# Side-chain edits in a minibinder against an HTH araC/xylS-type domain-containing protein

The target, an HTH araC/xylS-type domain-containing protein: MGIYEKRGYLNSDFRIFHLTDQLAKEYEFHYHEFHKITIFIRGNVQYYIEGKTYTLEPYDIVLVEKNDLHRIQVDGSMPYERIIVYISPGFMADYKNEEYDLNFCFQKAKEEHSHVLRIPSLEKSSLFKITNRLERSFDDTEYAGSLYRQLLFLEFMIQLNRAALKKRIEFLDTERYNSKVISILNYINAHLTEALDIDSLADTFFISKYYMMRLFKAETGYTIGSYITYRRLLLARNLIEEGAPITEACFAAGFRDYSTFSRSYKAEFKEPPRNLQSKSKPPQQAGSTPESRKPPGYRFLQ

The starting binder, 78 residues long: SDEQEKEDEQNVNYLATIFESLSASKRRRLAEFLEENMESEKAKRLARRIKEAENSQLKSILREFTSKDLKETYQLVA

A model of the two together, with the target as the first chain:
Amino acid sequence: MGIYEKRGYLNSDFRIFHLTDQLAKEYEFHYHEFHKITIFIRGNVQYYIEGKTYTLEPYDIVLVEKNDLHRIQVDGSMPYERIIVYISPGFMADYKNEEYDLNFCFQKAKEEHSHVLRIPSLEKSSLFKITNRLERSFDDTEYAGSLYRQLLFLEFMIQLNRAALKKRIEFLDTERYNSKVISILNYINAHLTEALDIDSLADTFFISKYYMMRLFKAETGYTIGSYITYRRLLLARNLIEEGAPITEACFAAGFRDYSTFSRSYKAEFKEPPRNLQSKSKPPQQAGSTPESRKPPGYRFLQ
Amino acid sequence: SDEQEKEDEQNVNYLATIFESLSASKRRRLAEFLEENMESEKAKRLARRIKEAENSQLKSILREFTSKDLKETYQLVA
């Protein structure tokens, strides 16, 4: 079994579920290739996202972007109630232009170094009313029900992004903050395509190699080596989706030999890299019609 | 192993509780979501059976999932 969980694209534009259960559970670190927004209603829950830890309070909004490493820990002392919104990145790509980007809440979360948004009196807000209407709309069999669900989803995303812009909104600080782990994560991502060496990382952050490796795995769920490989695979996949030749994408992402890349890619994505190229195009790069353009994947890795 | 069997049974009980708490229409929607997003054809077939299952049948269906599919399922709904 891999060290990863469900991957791939969400087969629908979005889904929403209102769930309640009561069972003590510690989940393993995982990621998925779609976004997840959770409105926490009640429970005793800790959320771990990309090296940060949050103890949730009622009506906190948790923002998990695609490919974020995360897990939760639920204390079964009381019911765990939440509303989960799953969002296709491909669908969201159609709602970005020079004026707006409905993914802005995720970008704002990165700027604030926080994955949890706290909105005063959320349960009485128009945003929460829209959330409940969206959830109920999946039972709607009236004329244009699917179009109506899409309109409600777009209103939900617009209102969420507007809330994320307001000065009174709190992006929570992590309750447990390991500045060295976060700095290591930032360093790896900033130097992803360069030679990255465990001894050099340990020296840079003034800690022993052994302690760094233990700490990093405890906080992220990955070894440093597997995290680097994972991020490089994501970069290569994005480059291939944008039309780069597979061999060029491999070396541009920082792999030093193709056979290692190919094996790691298959292990992680369950298909060879050439399958992505055949599925995602013929190449219709710059100069194609607007309808055939796809939004860039991880081009923000600048 | 005995530890894996205990974990699997805990996951079965957890998932059964989730599905039991849902109305029939919401159970169907969640089961359809699982069918769409599970990798295994066996897991897809089992998800289809959950759509129409009575509460008393949920645990027996969930026990037919592999350990991997149980883990994938509970992580999707967490």

The site centers on target strands carrying Phe17, Leu19, Tyr27 and Tyr86. This largely hydrophobic surface is bordered by the target's charged Arg15, Asp21, Lys25, Glu135 and Asp139. The binder meets it with helices 1, 2 and 5 and its C-terminal end.

All structures and outcomes here are computed predictions, untested by experiment. Each mutant is built on and compared with the reference, the best design so far, which at first is the starting binder. Edits always refer to binder residues.

## Glu36→Ser

Glu36, in helix 2, forms a salt bridge with target Arg15 and a backbone hydrogen bond to target Asn11. What happens with a short, neutral serine?

Prediction: Predicted binding is unchanged, and the reference stays. Ser36 only grazes target Asn11, while binder Glu39 and Leu76 gain contacts with target Tyr9 and Phe34, respectively. The salt bridge may contribute little, or these gains may offset its loss.

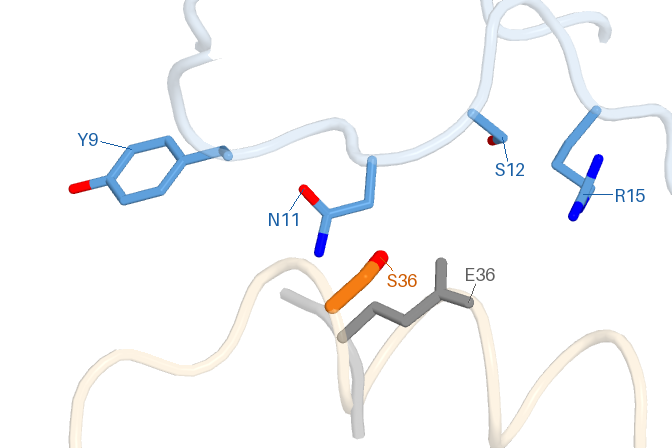
Glu36→Ser, with the old side chain gray, the new one orange, and target residues including Asn11 and Arg15 blue. In every panel, a dashed line is a polar contact in that particular model; the text follows the consensus of the predictions, so the two can differ.

## Glu39→Lys

Glu39 sits in a loop and has no lasting contact with the target. Does reversing its charge matter?

Prediction: The reversal leaves predicted binding about the same and is not kept. Lys39 brushes target Lys270, and binder Asn37 gains a hydrogen bond to the backbone of target Tyr9. The charge probably lies too far out to count.

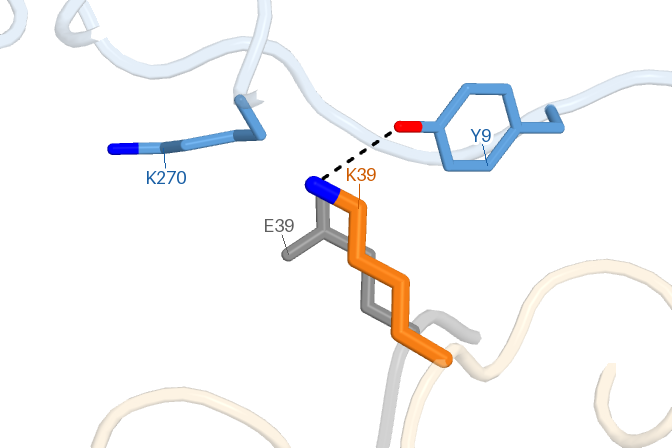
Glu39→Lys, with target Tyr9 and Lys270.

## Glu36→Ala

Can alanine stand in for Glu36, the partner of target Asn11 and Arg15?

Prediction: Predicted binding holds steady, and Glu36 stays. Ala36 rests against target Asn11, and binder Ser21 loses its hydrogen bond to target Thr20. With both serine and alanine tolerated, the salt bridge looks dispensable.

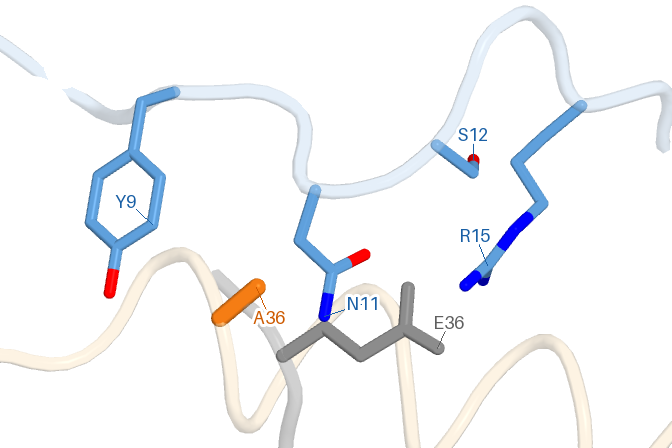
Glu36→Ala, near target Asn11 and Arg15.

## Ser21→Asn

Ser21, in helix 1, hydrogen-bonds to the backbone of target Thr20. How does a longer polar side chain fare?

Prediction: Predicted binding is improved, and this mutant becomes the reference. Asn21 makes the same bond. Binder Asn37 now touches target Tyr9 and Leu10, and binder Glu39 hydrogen-bonds to that tyrosine, while binder Tyr14 stops packing against target Tyr27. The amide's extra reach may let the binder settle more favorably.

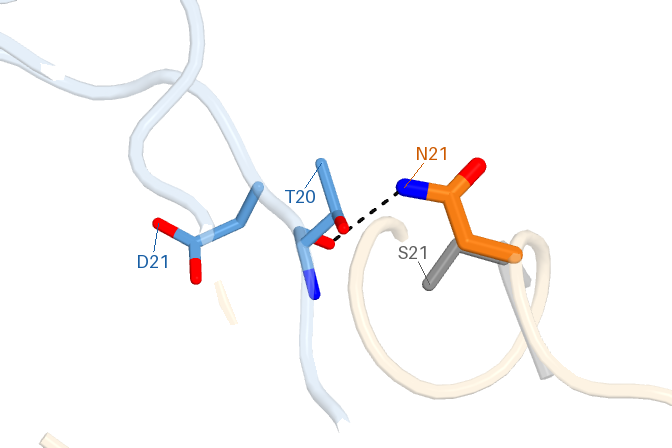
Ser21→Asn, beside target Thr20 and Asp21.

## Tyr14→Arg/Ile18→His

In helix 1, Tyr14 lies against target Asp21 and Leu23 and hydrogen-bonds to target Tyr27 and Arg82. Ile18 also touches target Asp21. What do arginine and histidine do here?

Prediction: The pair greatly reduces predicted binding and is dropped. Arg14 keeps only target Leu23, and His18 meets target Leu19. Binder Thr17, Asn21 and Leu22 lose their hold on target residues 19–21. Repulsion from target Arg82 could contribute, but neither edit can be singled out.

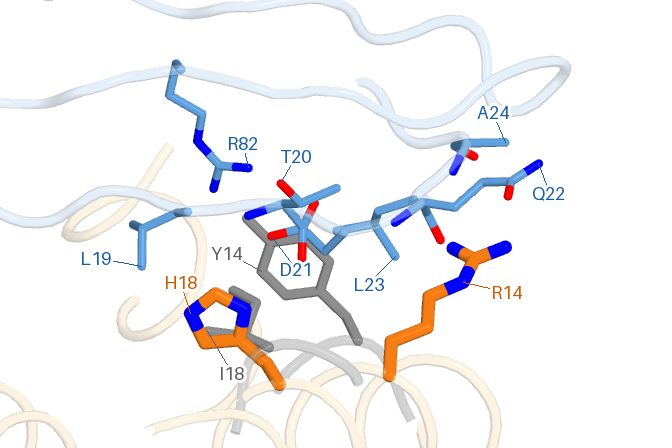
Tyr14→Arg/Ile18→His, with target Leu19, Asp21, Leu23 and Arg82.

## Tyr14→Ser

What if Tyr14 alone becomes serine, giving up the ring and hydroxyl that reach target Tyr27 and Arg82?

Prediction: Serine improves predicted binding and is carried forward. Ser14 still touches target Leu23 and hydrogen-bonds to target Asp21, as binder Tyr74 now does too. Binder Glu39 and Ala78 lose contact with target Tyr9 and Tyr27, respectively. A small residue may allow a closer fit around the target's aspartate.

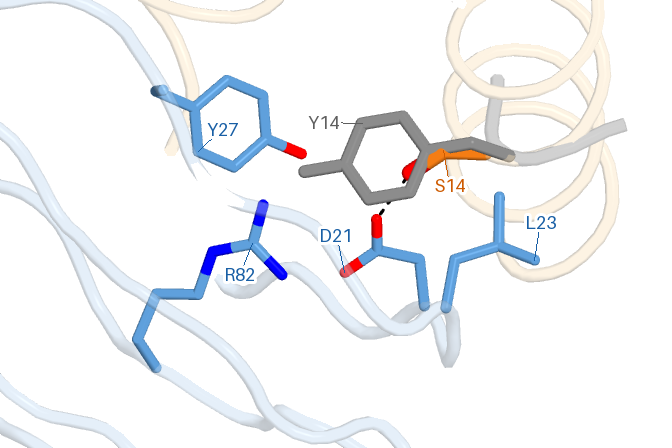
Tyr14→Ser, among target Asp21, Leu23, Tyr27 and Arg82.

## Phe33→Ile

Phe33, in helix 2, nestles against target Arg15, Phe17 and Tyr86. Does this position need an aromatic ring?

Prediction: There is no real change in predicted binding, so Phe33 remains. Ile33 covers the same residues plus target Leu10. Hydrogen bonds shuffle elsewhere, and the one from binder Asn21 is among those lost. Hydrophobic bulk seems sufficient at position 33.

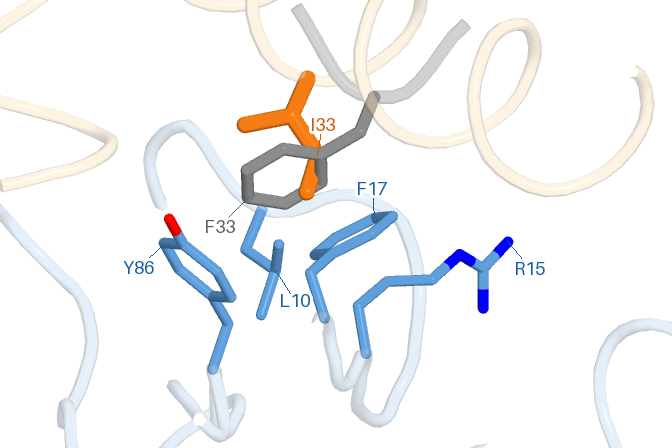
Phe33→Ile, with target Leu10, Arg15, Phe17 and Tyr86.

## Leu22→Phe/Leu30→Ala

Leu22, in a loop, touches target Leu19, and Leu30, in helix 2, touches target Phe17. What follows from enlarging one and shrinking the other?

Prediction: Predicted binding is reduced, and both leucines stay. The new residues keep the same partners, so the contacts do not explain the drop. Alanine may cover target Phe17 less fully, or phenylalanine may fit poorly.

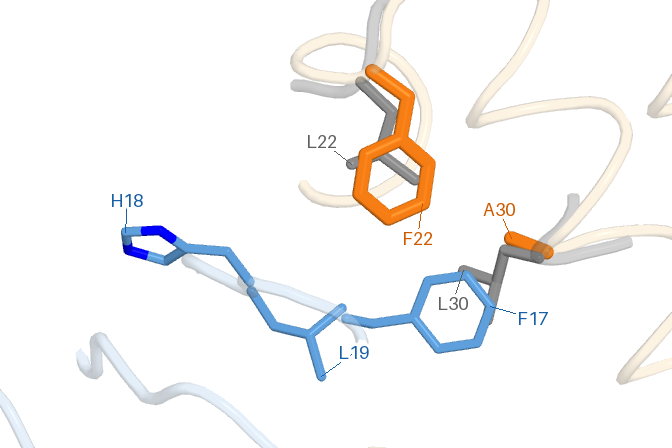
Leu22→Phe/Leu30→Ala, along target Phe17, His18 and Leu19.

## Asn21→Ser/Leu30→Tyr

Asn21 bonds to the backbone of target Thr20, while Leu30 leans on target Phe17. How does a return to serine combine with a tyrosine?

Prediction: Predicted binding is sharply reduced, leaving the reference in place. Ser21 hardly reaches target Thr20, and Tyr30 still meets target Phe17. Undoing the favorable asparagine probably costs something, and the larger, more polar tyrosine may add to the loss.

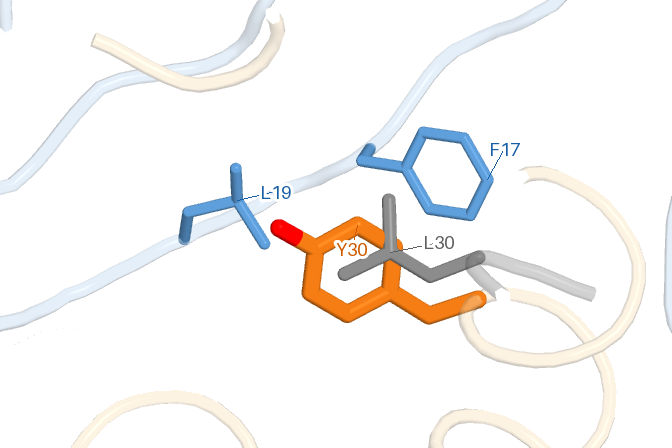
Leu30→Tyr, beside target Phe17 and Leu19.

## Gln4→Glu

Gln4, early in helix 1, makes no persistent target contact. Does a negative charge there register?

Prediction: Predicted binding is unaffected, and the edit is set aside. Glu4 also stays clear of the target, which likely explains the result.

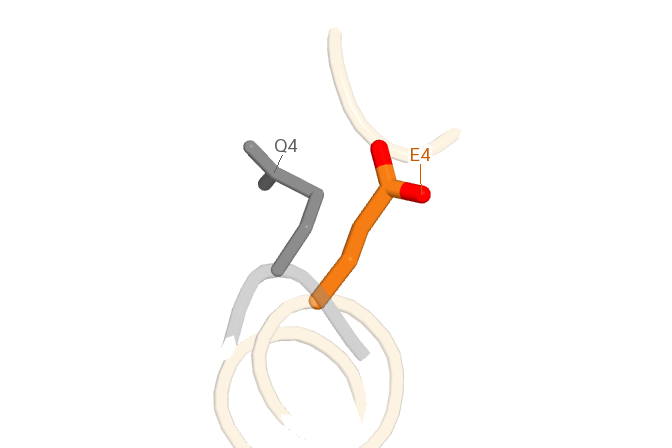
Gln4→Glu, with no target residue near enough to draw.

## Ser25→Leu

Ser25, in helix 2, hydrogen-bonds to target Asp139. What does a nonpolar replacement do?

Prediction: With leucine, predicted binding is essentially unchanged, and Ser25 stays. Leu25 lies against target Asp139, which gains a salt bridge from binder Lys26, perhaps compensating for the missing hydroxyl. Binder Asn11 loses its bond to target Lys25.

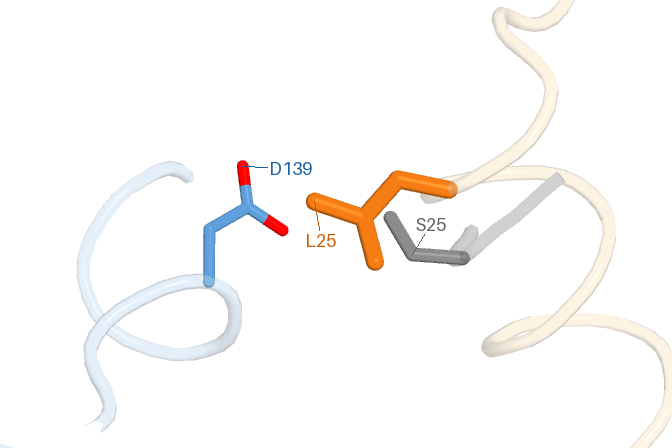
Ser25→Leu, next to target Asp139.

## Phe33→Gln

Can polar glutamine take the place of Phe33 against target Arg15, Phe17 and Tyr86?

Prediction: The result is a large reduction in predicted binding, so Phe33 is retained. Gln33 still touches target Arg15 and Phe17 and bonds to the backbone of target Tyr9, but leaves target Tyr86. Binder Asn11 and Gln75 also lose hydrogen bonds. Since isoleucine is tolerated, the likely cause is lost hydrophobic packing.

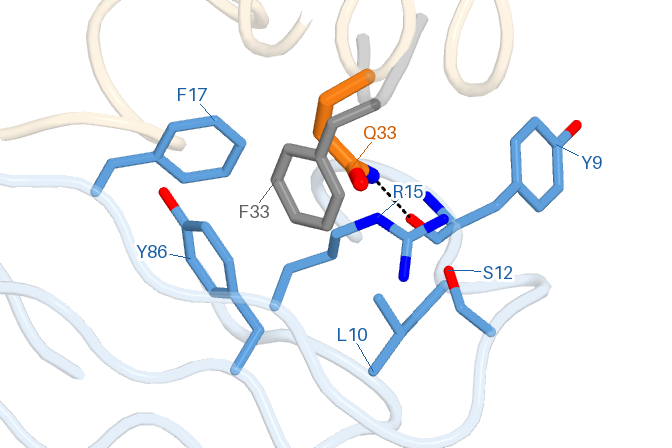
Phe33→Gln, with target Tyr9, Arg15, Phe17 and Tyr86.

## Ser25→Lys

What happens when Ser25, hydrogen-bonded to target Asp139, gives way to a positive lysine?

Prediction: Predicted binding stays level, and the reference stands. The new lysine only skims target Asp139 and forms no salt bridge, while binder Asn11 again loses its hydrogen bond. Position 25 appears permissive.

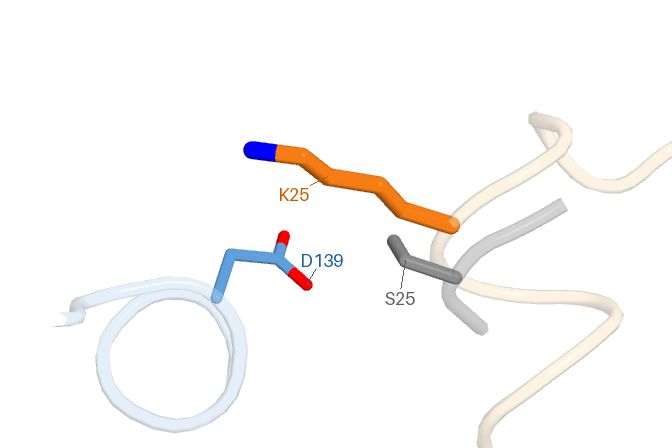
Ser25→Lys, next to target Asp139.

## Ser14→Ala/Lys51→Gly

Ser14 bonds to target Asp21 and touches target Leu23, whereas Lys51, in helix 3, has no stable target partner. What comes of trimming both?

Prediction: Together they improve predicted binding, giving a new reference. Ala14 sits against target Asp21 and Leu23, and Gly51 stays off the interface. Binder Tyr74 gains contact with target Leu23, and binder Asn37 with target Gly8, though binder Asn11, Gln75 and Leu76 lose contacts. Alanine's small size and preference for helices may help, but the glycine's share is unknown.

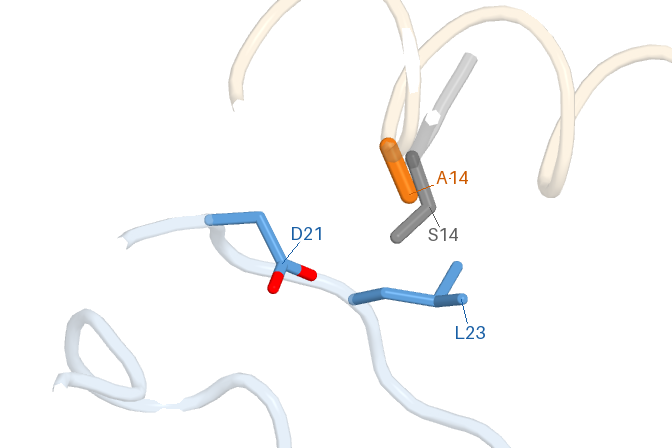
Ser14→Ala, with target Asp21 and Leu23.

## Glu32→Tyr/Phe33→Val

In helix 2, Glu32 just reaches target Arg15, and Phe33 now contacts target Leu10, Arg15, Phe17 and Tyr86. How do tyrosine and valine compare?

Prediction: Predicted binding is reduced, and neither edit is kept. Tyr32 grazes target Asn11 and Ser12, while Val33 loses target Phe17 and Tyr86. The binder's Asn21 hydrogen bond and Glu36 salt bridge also disappear. Valine is plausibly too short, although it is not tested alone.

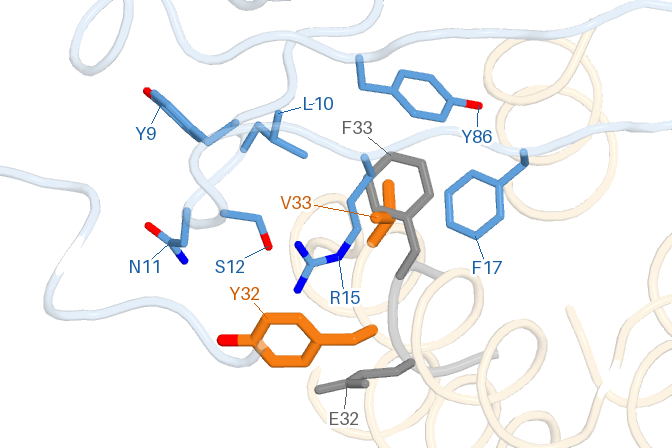
Glu32→Tyr/Phe33→Val, with target Leu10, Asn11, Arg15, Phe17 and Tyr86.

## The resulting design and what this target wants

The best design carries Tyr14→Ala/Ser21→Asn/Lys51→Gly, and its predicted binding is greatly improved over the start.

Its sequence: SDEQEKEDEQNVNALATIFENLSASKRRRLAEFLEENMESEKAKRLARRIGEAENSQLKSILREFTSKDLKETYQLVA

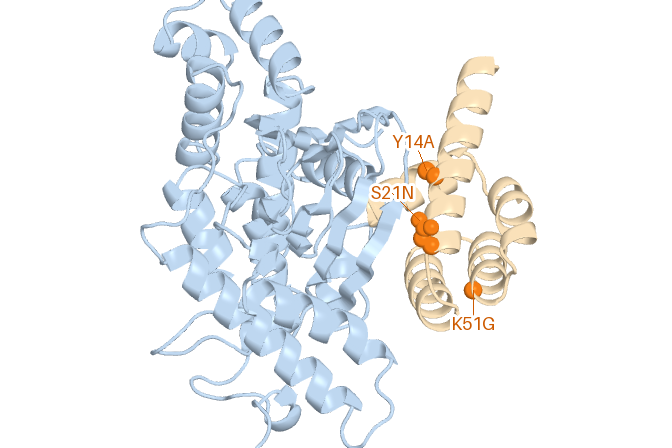
The whole complex, with the target pale blue, the binder pale orange and the side chains that differ from the start as orange spheres.

The predictions favor a large hydrophobic residue at binder position 33, phenylalanine or isoleucine, reaching target Phe17 and Tyr86. In helix 1 they favor a small residue at 14, facing target Asp21 and Leu23, and asparagine at 21, by the backbone of target Thr20. Leucines at 22 and 30 are the safer choice, though the evidence comes only from paired edits.

The confidently modelled final interface also has backbone hydrogen bonds from binder Leu76, Val77 and Ala78 to target Tyr86, Arg82 and Tyr80, respectively. Salt bridges join binder Lys26 to target Glu135 and binder Lys71 to target Glu28. No mutant tests these positions, while binder positions 4, 25, 36 and 39 tolerate the replacements tried.

The predictions disfavor glutamine at 33. They also argue against Tyr14→Arg/Ile18→His, Leu22→Phe/Leu30→Ala, Asn21→Ser/Leu30→Tyr and Glu32→Tyr/Phe33→Val, each taken as a pair.